# Side-chain substitutions in a minibinder directed at PyrR

A protein surface that mixes exposed nonpolar groups with charges of both signs poses a particular problem: a partner must displace water from the former without leaving the latter buried and unpaired. The site considered here, on the bacterial bifunctional protein PyrR, is of this kind, with leucine, valine and phenylalanine lying among arginines and glutamates.

Target sequence: MGHLNCREKATILDRDGIRRALTRIAHEIIEKNQGVDRVVLIGIRRRGVPLALRLAEKIEQIEGAEVPVGFLDITLYRDDLTRLGPQPQLSRTEVPFPVTDQTVILVDDVLYTGRTVRAALDAIMDLGRPRAIQLAALIDRGHRELPIRADYVGKNVPTSSREIISVQLEDIDGQERVVILETG

Starting minibinder, 63 residues: SVEFYFRKVRRLIRELKASGKHPQFVKNLERLVDGIESSGMPDEDAIEILKALIRFIERLLAR

Predicted structure:
């Protein structure tokens, strides 16, 4: 929970809702790419990492095939990096496979302005030359500021400027749900 | 300590491997853990990721 004085307004997805969304996205990834032979998943820290792991595990269940998983910390690639203070190198990226000639699927919990995704694109270009880059987001909340769209969306949840989407995953948060919070 | 979490996650990966249920996904986990260890990642960041991996694997083993 990142905001003080926030009030829980509504539940968007419960445990089964998250599971069904990720299962559907896994099938969509397989269908759009005609299998997963050259597909890799890269989760954007923090919550994109467990989401990417869940997708890889589901794809193995469906296809019997390995889909490599890595993760990105995009702190060094954000356009607001100068606001992070004197320790800009505290976090690391781990992509233990080549990205060149692969279809890279970026995985994030919430798509908002597109700025996180743009930063992730910059980070990937430092790693290699992918054949394609696709985007999976559990929630698309709208308010795009860049011409960036997800290829796979768990749920479209248009929000006002006073609303925040909180994705809570058991792996990190000890809870498993997606809620809308309203700022006072 | 970070060494505690590396030992724990590797024990769980061995258990998952022995189960035979997730043979391809185990390769992912081994690569990630080895990569985290060799990366020079700050201990605080590594521990956060390893804790999430541990919880993930524990759920797989429980199914």
């Amino acid at each position: 929970m990142g905001h003080l004085n926030c009030r829980e307004k509504a539940t968007i997805l419960d445990r089964d809702g998250i599971r069904r969304a990720l299962t559907r996205i896994a099938h969509e990834i397989i269908e759009k790419n005609q299998g997963v032979d050259r597909v890799v998943l890269i989760g954007i820290r923090r919550r994109g990492v467990p989401l990417a792991l869940r997708l890889a595990e589901k794809i193995e269940q469906i296809e019997g095939a390995e889909v490599p998983v890595g993760f990105l910390d995009i702190t060094l690639y954000r356009d607001d990096l100068t606001r992070l203070g004197p320790q800009p190198q505290l976090s690391r990226t781990e992509v233990p496979f080549p990205v060149t000639d692969q279809t890279v699927i970026l995985v994030d919990d919430v798509l908002y302005t597109g700025r996180t995704v743009r930063a992730a694109l910059d980070a990937i270009m430092d790693l290699g030359r992918p054949r394609a880059i696709q985007l999976a987001a559990l929630i698309d909340r709208g308010h795009r500021e860049l011409p960036i769209r997800a290829d796979y969306v768990g749920k479209n949840v248009p929000t006002s400027s006073r609303e925040i989407i909180s994705v809570q995953l058991e792996d990190i948060d000890g809870q498993e749900r997606v809620v809308i919070l309203e700022t006072g | 300590s970070v060494e505690f979490y590396f030992r724990k996650v590797r024990r769980l990966i061995r258990e998952l491997k022995a189960s035979g249920k997730h043979p391809q996904f185990v390769k992912n986990l081994e690569r990630l853990v080895d990569g985290i260890e060799s990366s020079g990642m700050p201990d605080e960041d590594a521990i956060e990721i390893l804790k999430a991996l541990i919880r993930f694997i524990e759920r797989l083993l429980a199914r």

All structures and binding effects described here are computational predictions, not measurements. Each variant is made from, and compared with, the best design so far, called the reference.

## R59Q

Placed in the starting design, R59Q seems inconsequential for predicted binding. Arg59, in binder helix 3, forms a salt bridge with target Asp171 but also lies near the like charge of target Arg54. Glutamine gives up both and rests against target Glu170, while binder Arg55 gains a hydrogen bond to the backbone of target Ile172. These changes plausibly cancel, and Arg59 is retained.

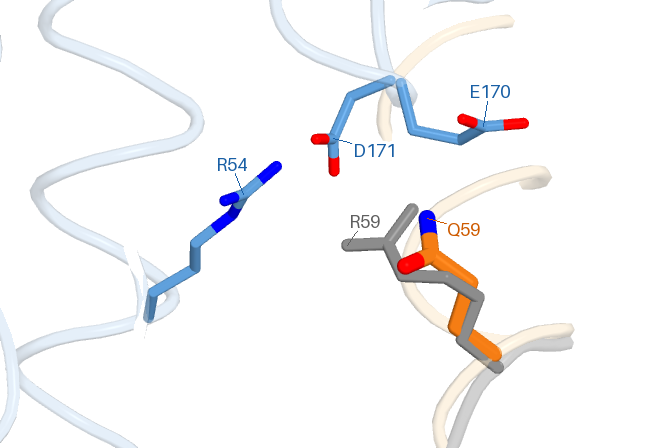
R59Q, with the old side chain in gray, the new one in orange, and target Arg54, Glu170 and Asp171 in blue. Here and below, any dashes link polar atoms that lie close in one sampled model; the text counts only contacts that most of the models share.

## L32K

Grafting L32K onto the reference greatly loosens its predicted grip. Leu32, in binder helix 2, lies against target Phe71 and Pro96, whereas the lysine variant cannot be placed reliably on the target. The likely cause is the cost of stripping water from a charged amine in nonpolar surroundings. Leucine stays.

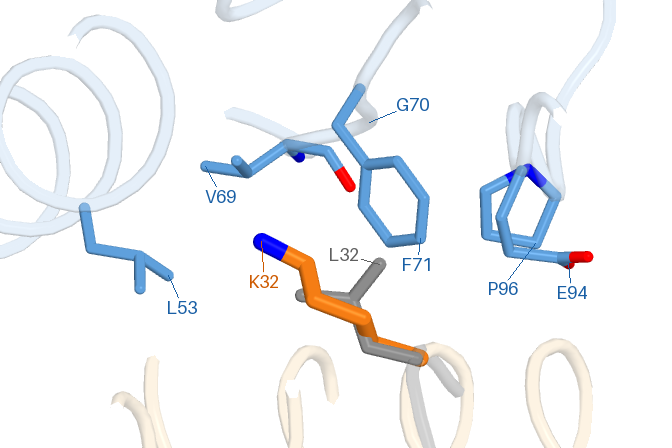
L32K drawn on the reference pose, near target Val69, Phe71 and Pro96.

## D45R

The effect of D45R on computed binding, judged against the reference, is a large reduction. Asp45, in binder helix 3, forms a salt bridge with target Arg45, and reversing its charge leaves no dependable model of the complex. An attraction has presumably become a repulsion, and the substitution is discarded.

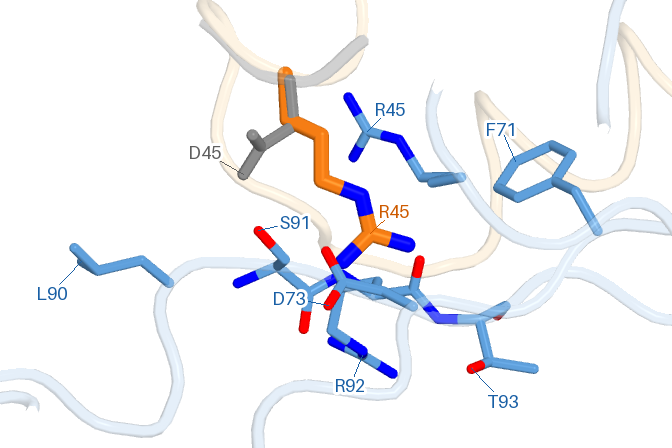
D45R drawn on the reference pose, near target Arg45, Asp73 and Arg92.

## H22F

H22F appears strongly unfavorable to predicted binding. His22 occupies a binder loop and touches target Glu57; with phenylalanine, the binding arrangement becomes uncertain. A phenyl ring preserves aromatic character but lacks the hydrogen-bonding nitrogens of histidine, which may matter beside an acidic helix. The reference is unchanged.

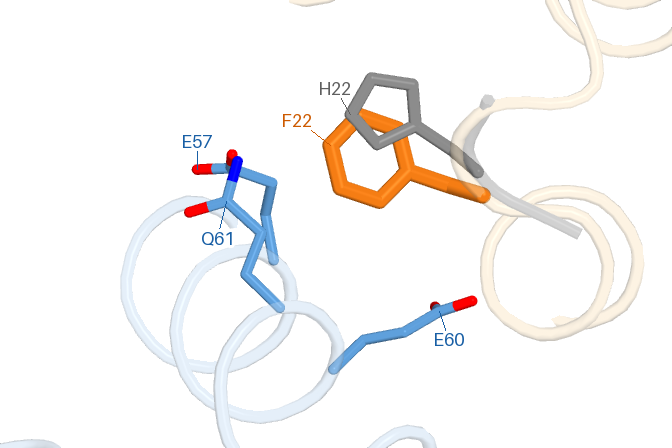
H22F beside target Glu57, Glu60 and Gln61.

## Q24A

Introducing Q24A improves the modelled grip on the target. Gln24, in binder helix 2, contacts target Glu60, Ala65 and Glu66 and hydrogen-bonds through its backbone to Glu60. Alanine preserves all of this except the Ala65 contact. The contacts alone do not explain the gain, although alanine favors helices and has no flexible side chain to immobilize. This variant becomes the reference.

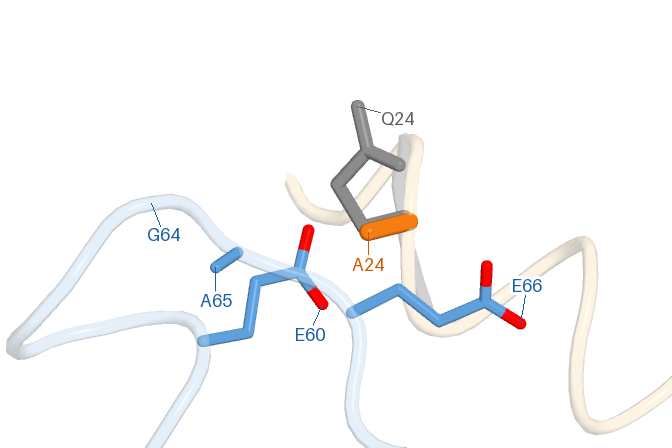
Q24A beside target Glu60, Ala65 and Glu66.

## E48N

The predicted effect of E48N is a reduction in binding. From binder helix 3, Glu48 forms salt bridges with target Arg45 and Arg46, while the shorter, neutral asparagine only grazes Arg45. The loss of charge and reach probably accounts for the result, and glutamate is kept.

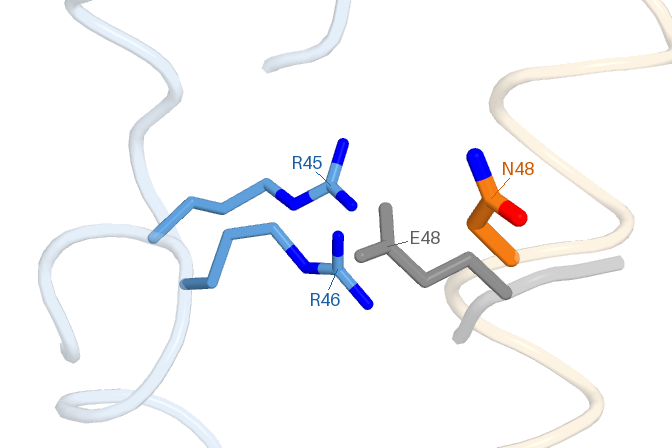
E48N with target Arg45 and Arg46.

## R63G

R63G seems to make little difference to computed binding. The binder's terminal Arg63 pairs with target Glu57, whereas glycine makes no persistent contact. Elsewhere, binder His22 gains a hydrogen bond to that glutamate and binder Met41 meets target Ser91. These gains may compensate, or a salt bridge at the end of a chain may simply be worth little. The substitution is not adopted.

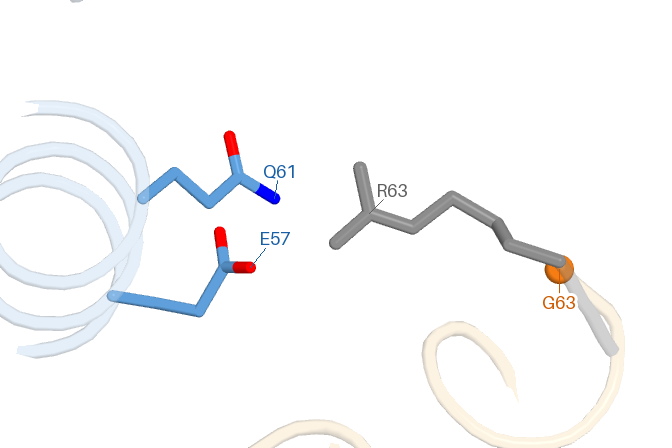
R63G with target Glu57 and Gln61.

## F56Y

Grafting F56Y onto the reference weakens its predicted hold. Phe56, in binder helix 3, lies against target Leu53 and Arg54. Tyrosine keeps the Arg54 contact and hydrogen-bonds to target Glu57, but no longer packs against the leucine. A hydrogen bond formed in competition with water may be a poor exchange for nonpolar packing. Phenylalanine remains.

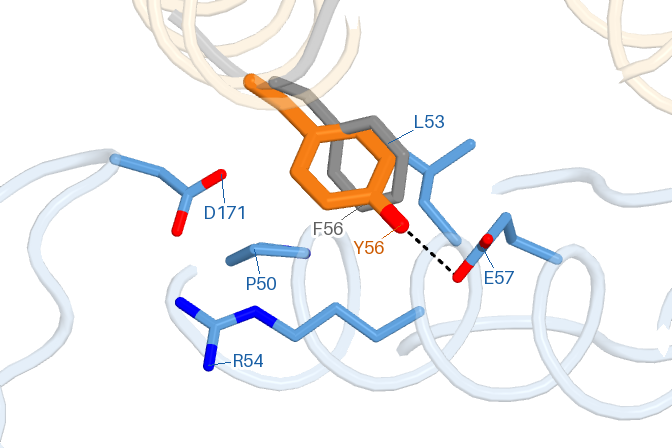
F56Y among target Leu53, Arg54 and Glu57.

## P42V

Judged against the reference, the computed effect of P42V is neutral. Pro42, in the loop between binder helices 2 and 3, only brushes target Ser91 and Arg92, and valine is similarly marginal against target Leu90. Neither seems to contribute much in this setting, and proline is retained.

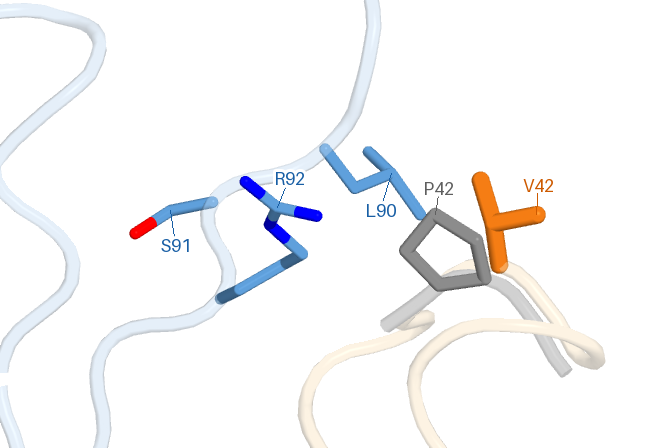
P42V near target Leu90, Ser91 and Arg92.

## L32F

L32F, when placed in the reference, appears highly unfavorable to modelled binding. Binder Leu32 here contacts target Val69, Phe71 and Pro96; phenylalanine exchanges Pro96 for target Gly70. Other contacts also disappear, as binder Ile36, Asp45 and Ile49 lose their packing against target Phe71, Arg92 and Arg45, respectively. The larger ring may hold the surfaces apart, suggesting that hydrophobicity alone is insufficient here. Leucine is kept.

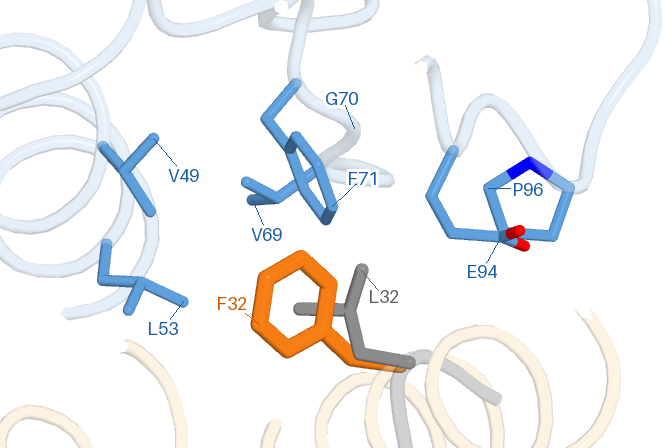
L32F among target Val69, Gly70, Phe71 and Pro96.

## H22Y

Adding H22Y sharply loosens the predicted grip. Binder His22 rests against target Glu57 in the reference, but no trustworthy arrangement emerges for the tyrosine variant. Since tyrosine fares like phenylalanine despite its hydroxyl, this loop position may need the smaller ring of histidine or the particular placement of its nitrogens. Histidine stays.

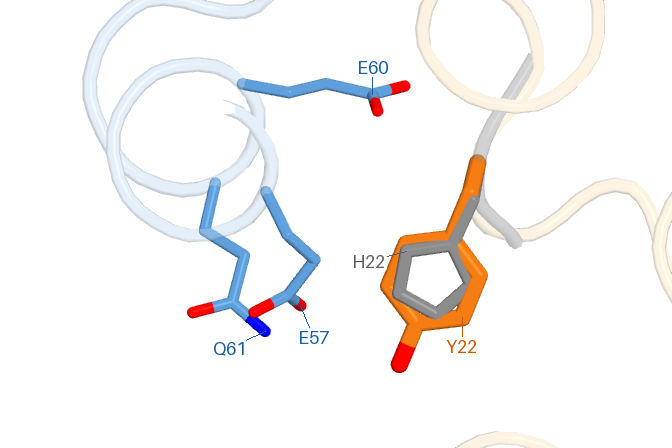
H22Y drawn on the reference pose, beside target Glu57, Glu60 and Gln61.

## G40D

The effect of G40D on predicted binding is an improvement. Gly40, in a binder loop, has no lasting contact with the target, and aspartate scarcely reaches target Ser91, so direct contacts do not explain the result. Longer-range attraction to nearby target Arg92 is one possibility. The reference now carries Q24A/G40D.

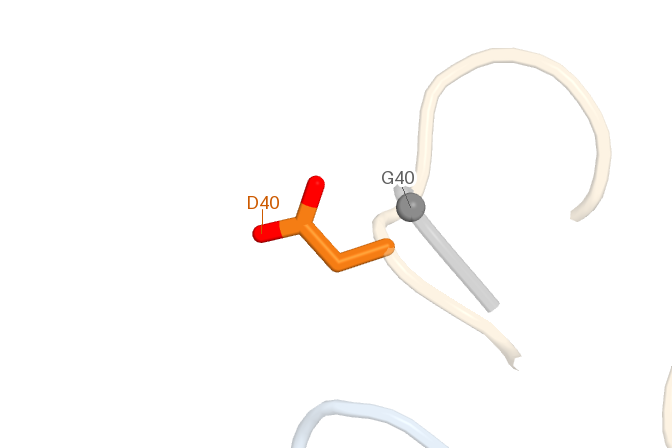
G40D, with no target residue close enough to be drawn.

## L32E

L32E seems severely detrimental to computed binding. Where binder Leu32 fits against target Val69, Phe71 and Pro96, glutamate yields no well-defined complex and is rejected. Burying a carboxylate is probably too costly. With both charges and a larger aromatic ring disfavored, the position appears to select for nonpolar character and shape together.

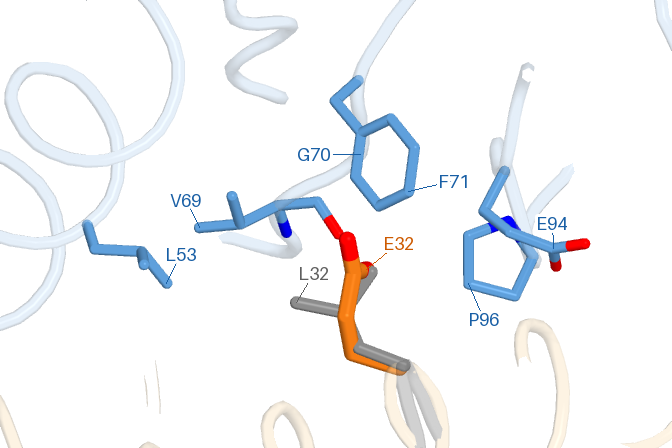
L32E drawn on the reference pose, near target Val69, Phe71, Glu94 and Pro96.

## L53I

Grafting L53I onto the reference leaves its modelled grip essentially unchanged. Binder Leu53, in helix 3, makes only glancing contact with the target's own Leu53, and isoleucine does the same. So loose a contact probably tolerates a change in branching. The reference keeps leucine.

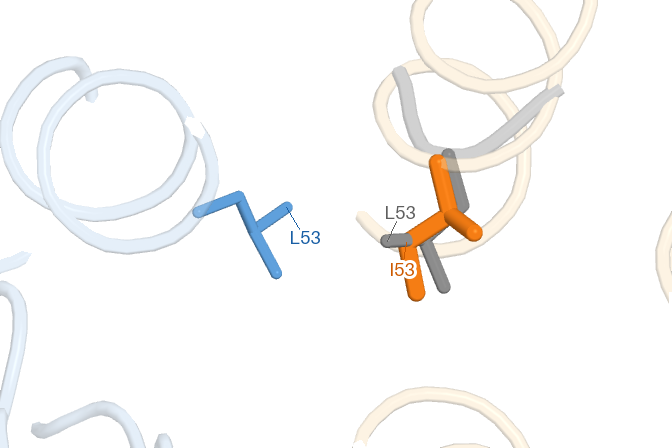
Binder substitution L53I opposite target Leu53.

## F25H

Relative to the reference, F25H produces a large improvement in predicted binding. Phe25, in binder helix 2, lies against target Leu53, Ala56 and Glu57, with a hydrogen bond from its backbone to target Glu60. Histidine instead bonds to Glu60 through its side chain, and engages target Glu66 through packing and a backbone hydrogen bond.

Its neighbors adjust as well. Binder His22 leaves target Glu57 to hydrogen-bond with Glu60, binder Ala24 leaves Glu60 and transfers its backbone hydrogen bond to Glu66, and binder Leu32 gains contact with target Glu94. The benefit plausibly comes from this reorganized polar network, in which a smaller ring offers the glutamate a partner that phenylalanine cannot. The substitution joins Q24A/G40D in the reference.

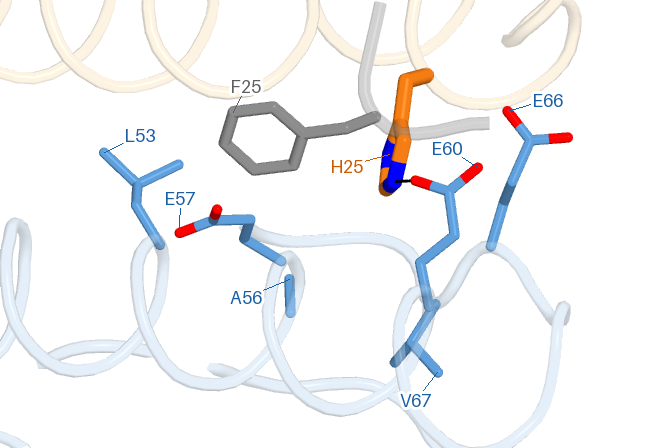
F25H among target Leu53, Ala56, Glu57, Glu60 and Glu66.

## L53M

L53M appears inconsequential for predicted binding. Binder Leu53 now packs against target Leu53, whereas methionine touches it only lightly; binder Arg63 also regains its salt bridge with target Glu57. As with isoleucine, a nonpolar side chain of similar size seems acceptable but offers no advantage, so it is not carried forward.

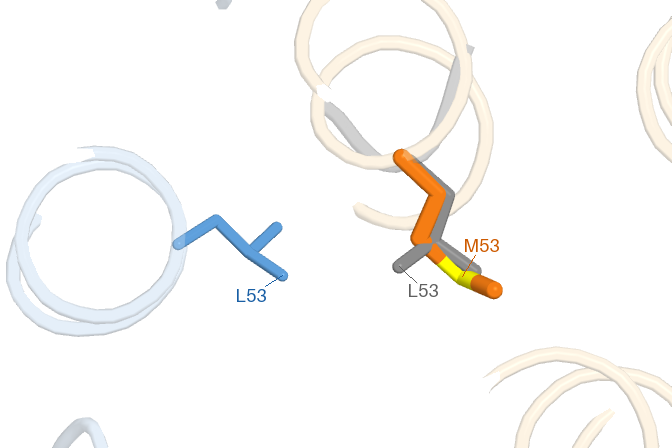
Binder substitution L53M opposite target Leu53.

## L53R

Introducing L53R greatly weakens the expected grip. The reference has leucine meeting leucine across the interface, while the arginine variant has no reliable placement and is set aside. Given the tolerance for isoleucine and methionine, the likely difficulty is fitting a long, charged side chain against nonpolar target surface.

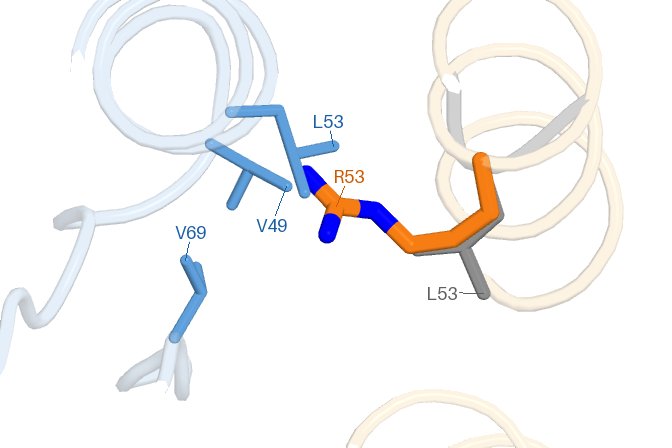
Binder substitution L53R drawn on the reference pose, near target Val49, Leu53 and Val69.

## Q24A/F25H/G40D

The best design overall carries Q24A/F25H/G40D. It is predicted to bind far better than the starting minibinder, and its interface is modelled with confidence.

Final sequence: SVEFYFRKVRRLIRELKASGKHPAHVKNLERLVDGIESSDMPDEDAIEILKALIRFIERLLAR

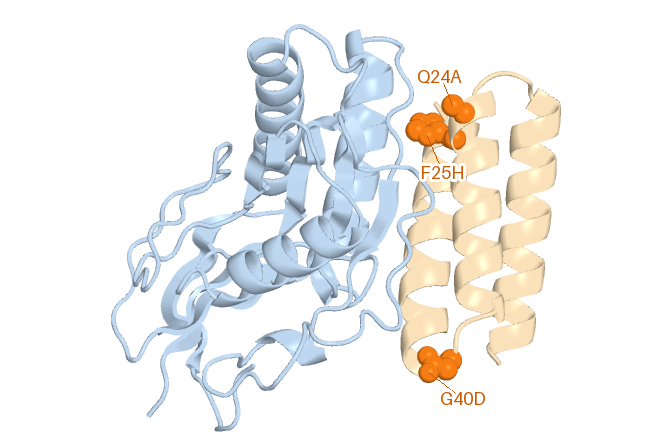
The final complex, with the target in pale blue, the binder in pale orange and the Q24A/F25H/G40D side chains as orange spheres.

The predictions favor a binder with a closely fitted nonpolar center. Binder Leu32, Ile36, Met41 and Ile49 gather around target Phe71, while binder Leu53 and Phe56 cover target Leu53. Of these binder positions, 32 prefers leucine to every alternative tried, 56 prefers phenylalanine to tyrosine, and 53 accepts leucine, isoleucine or methionine. The roles of the others rest on modelled contacts alone.

Around this center, the favored side chains complement the local charge. Binder Asp45 pairs with target Arg45, and binder Glu48 with target Arg45 and Arg46. Binder Asp40 forms a salt bridge with target Arg92 in the final model, although that bridge is absent when the substitution is first made. On the acidic side, histidines at binder positions 22 and 25 hydrogen-bond to target Glu60, and alanine suits position 24, where the backbone supplies the hydrogen bond. Binder positions 42, 59 and 63 are indifferent to the replacements examined.

The predictions argue against charge at binder positions 32 and 53, bulky six-membered rings at 22 and 32, and giving up the carboxylates at 45 and 48. They favor nonpolar side chains of matching size at the center, acids facing the target's arginine-bearing loops, and compact hydrogen-bond donors beside its Glu60.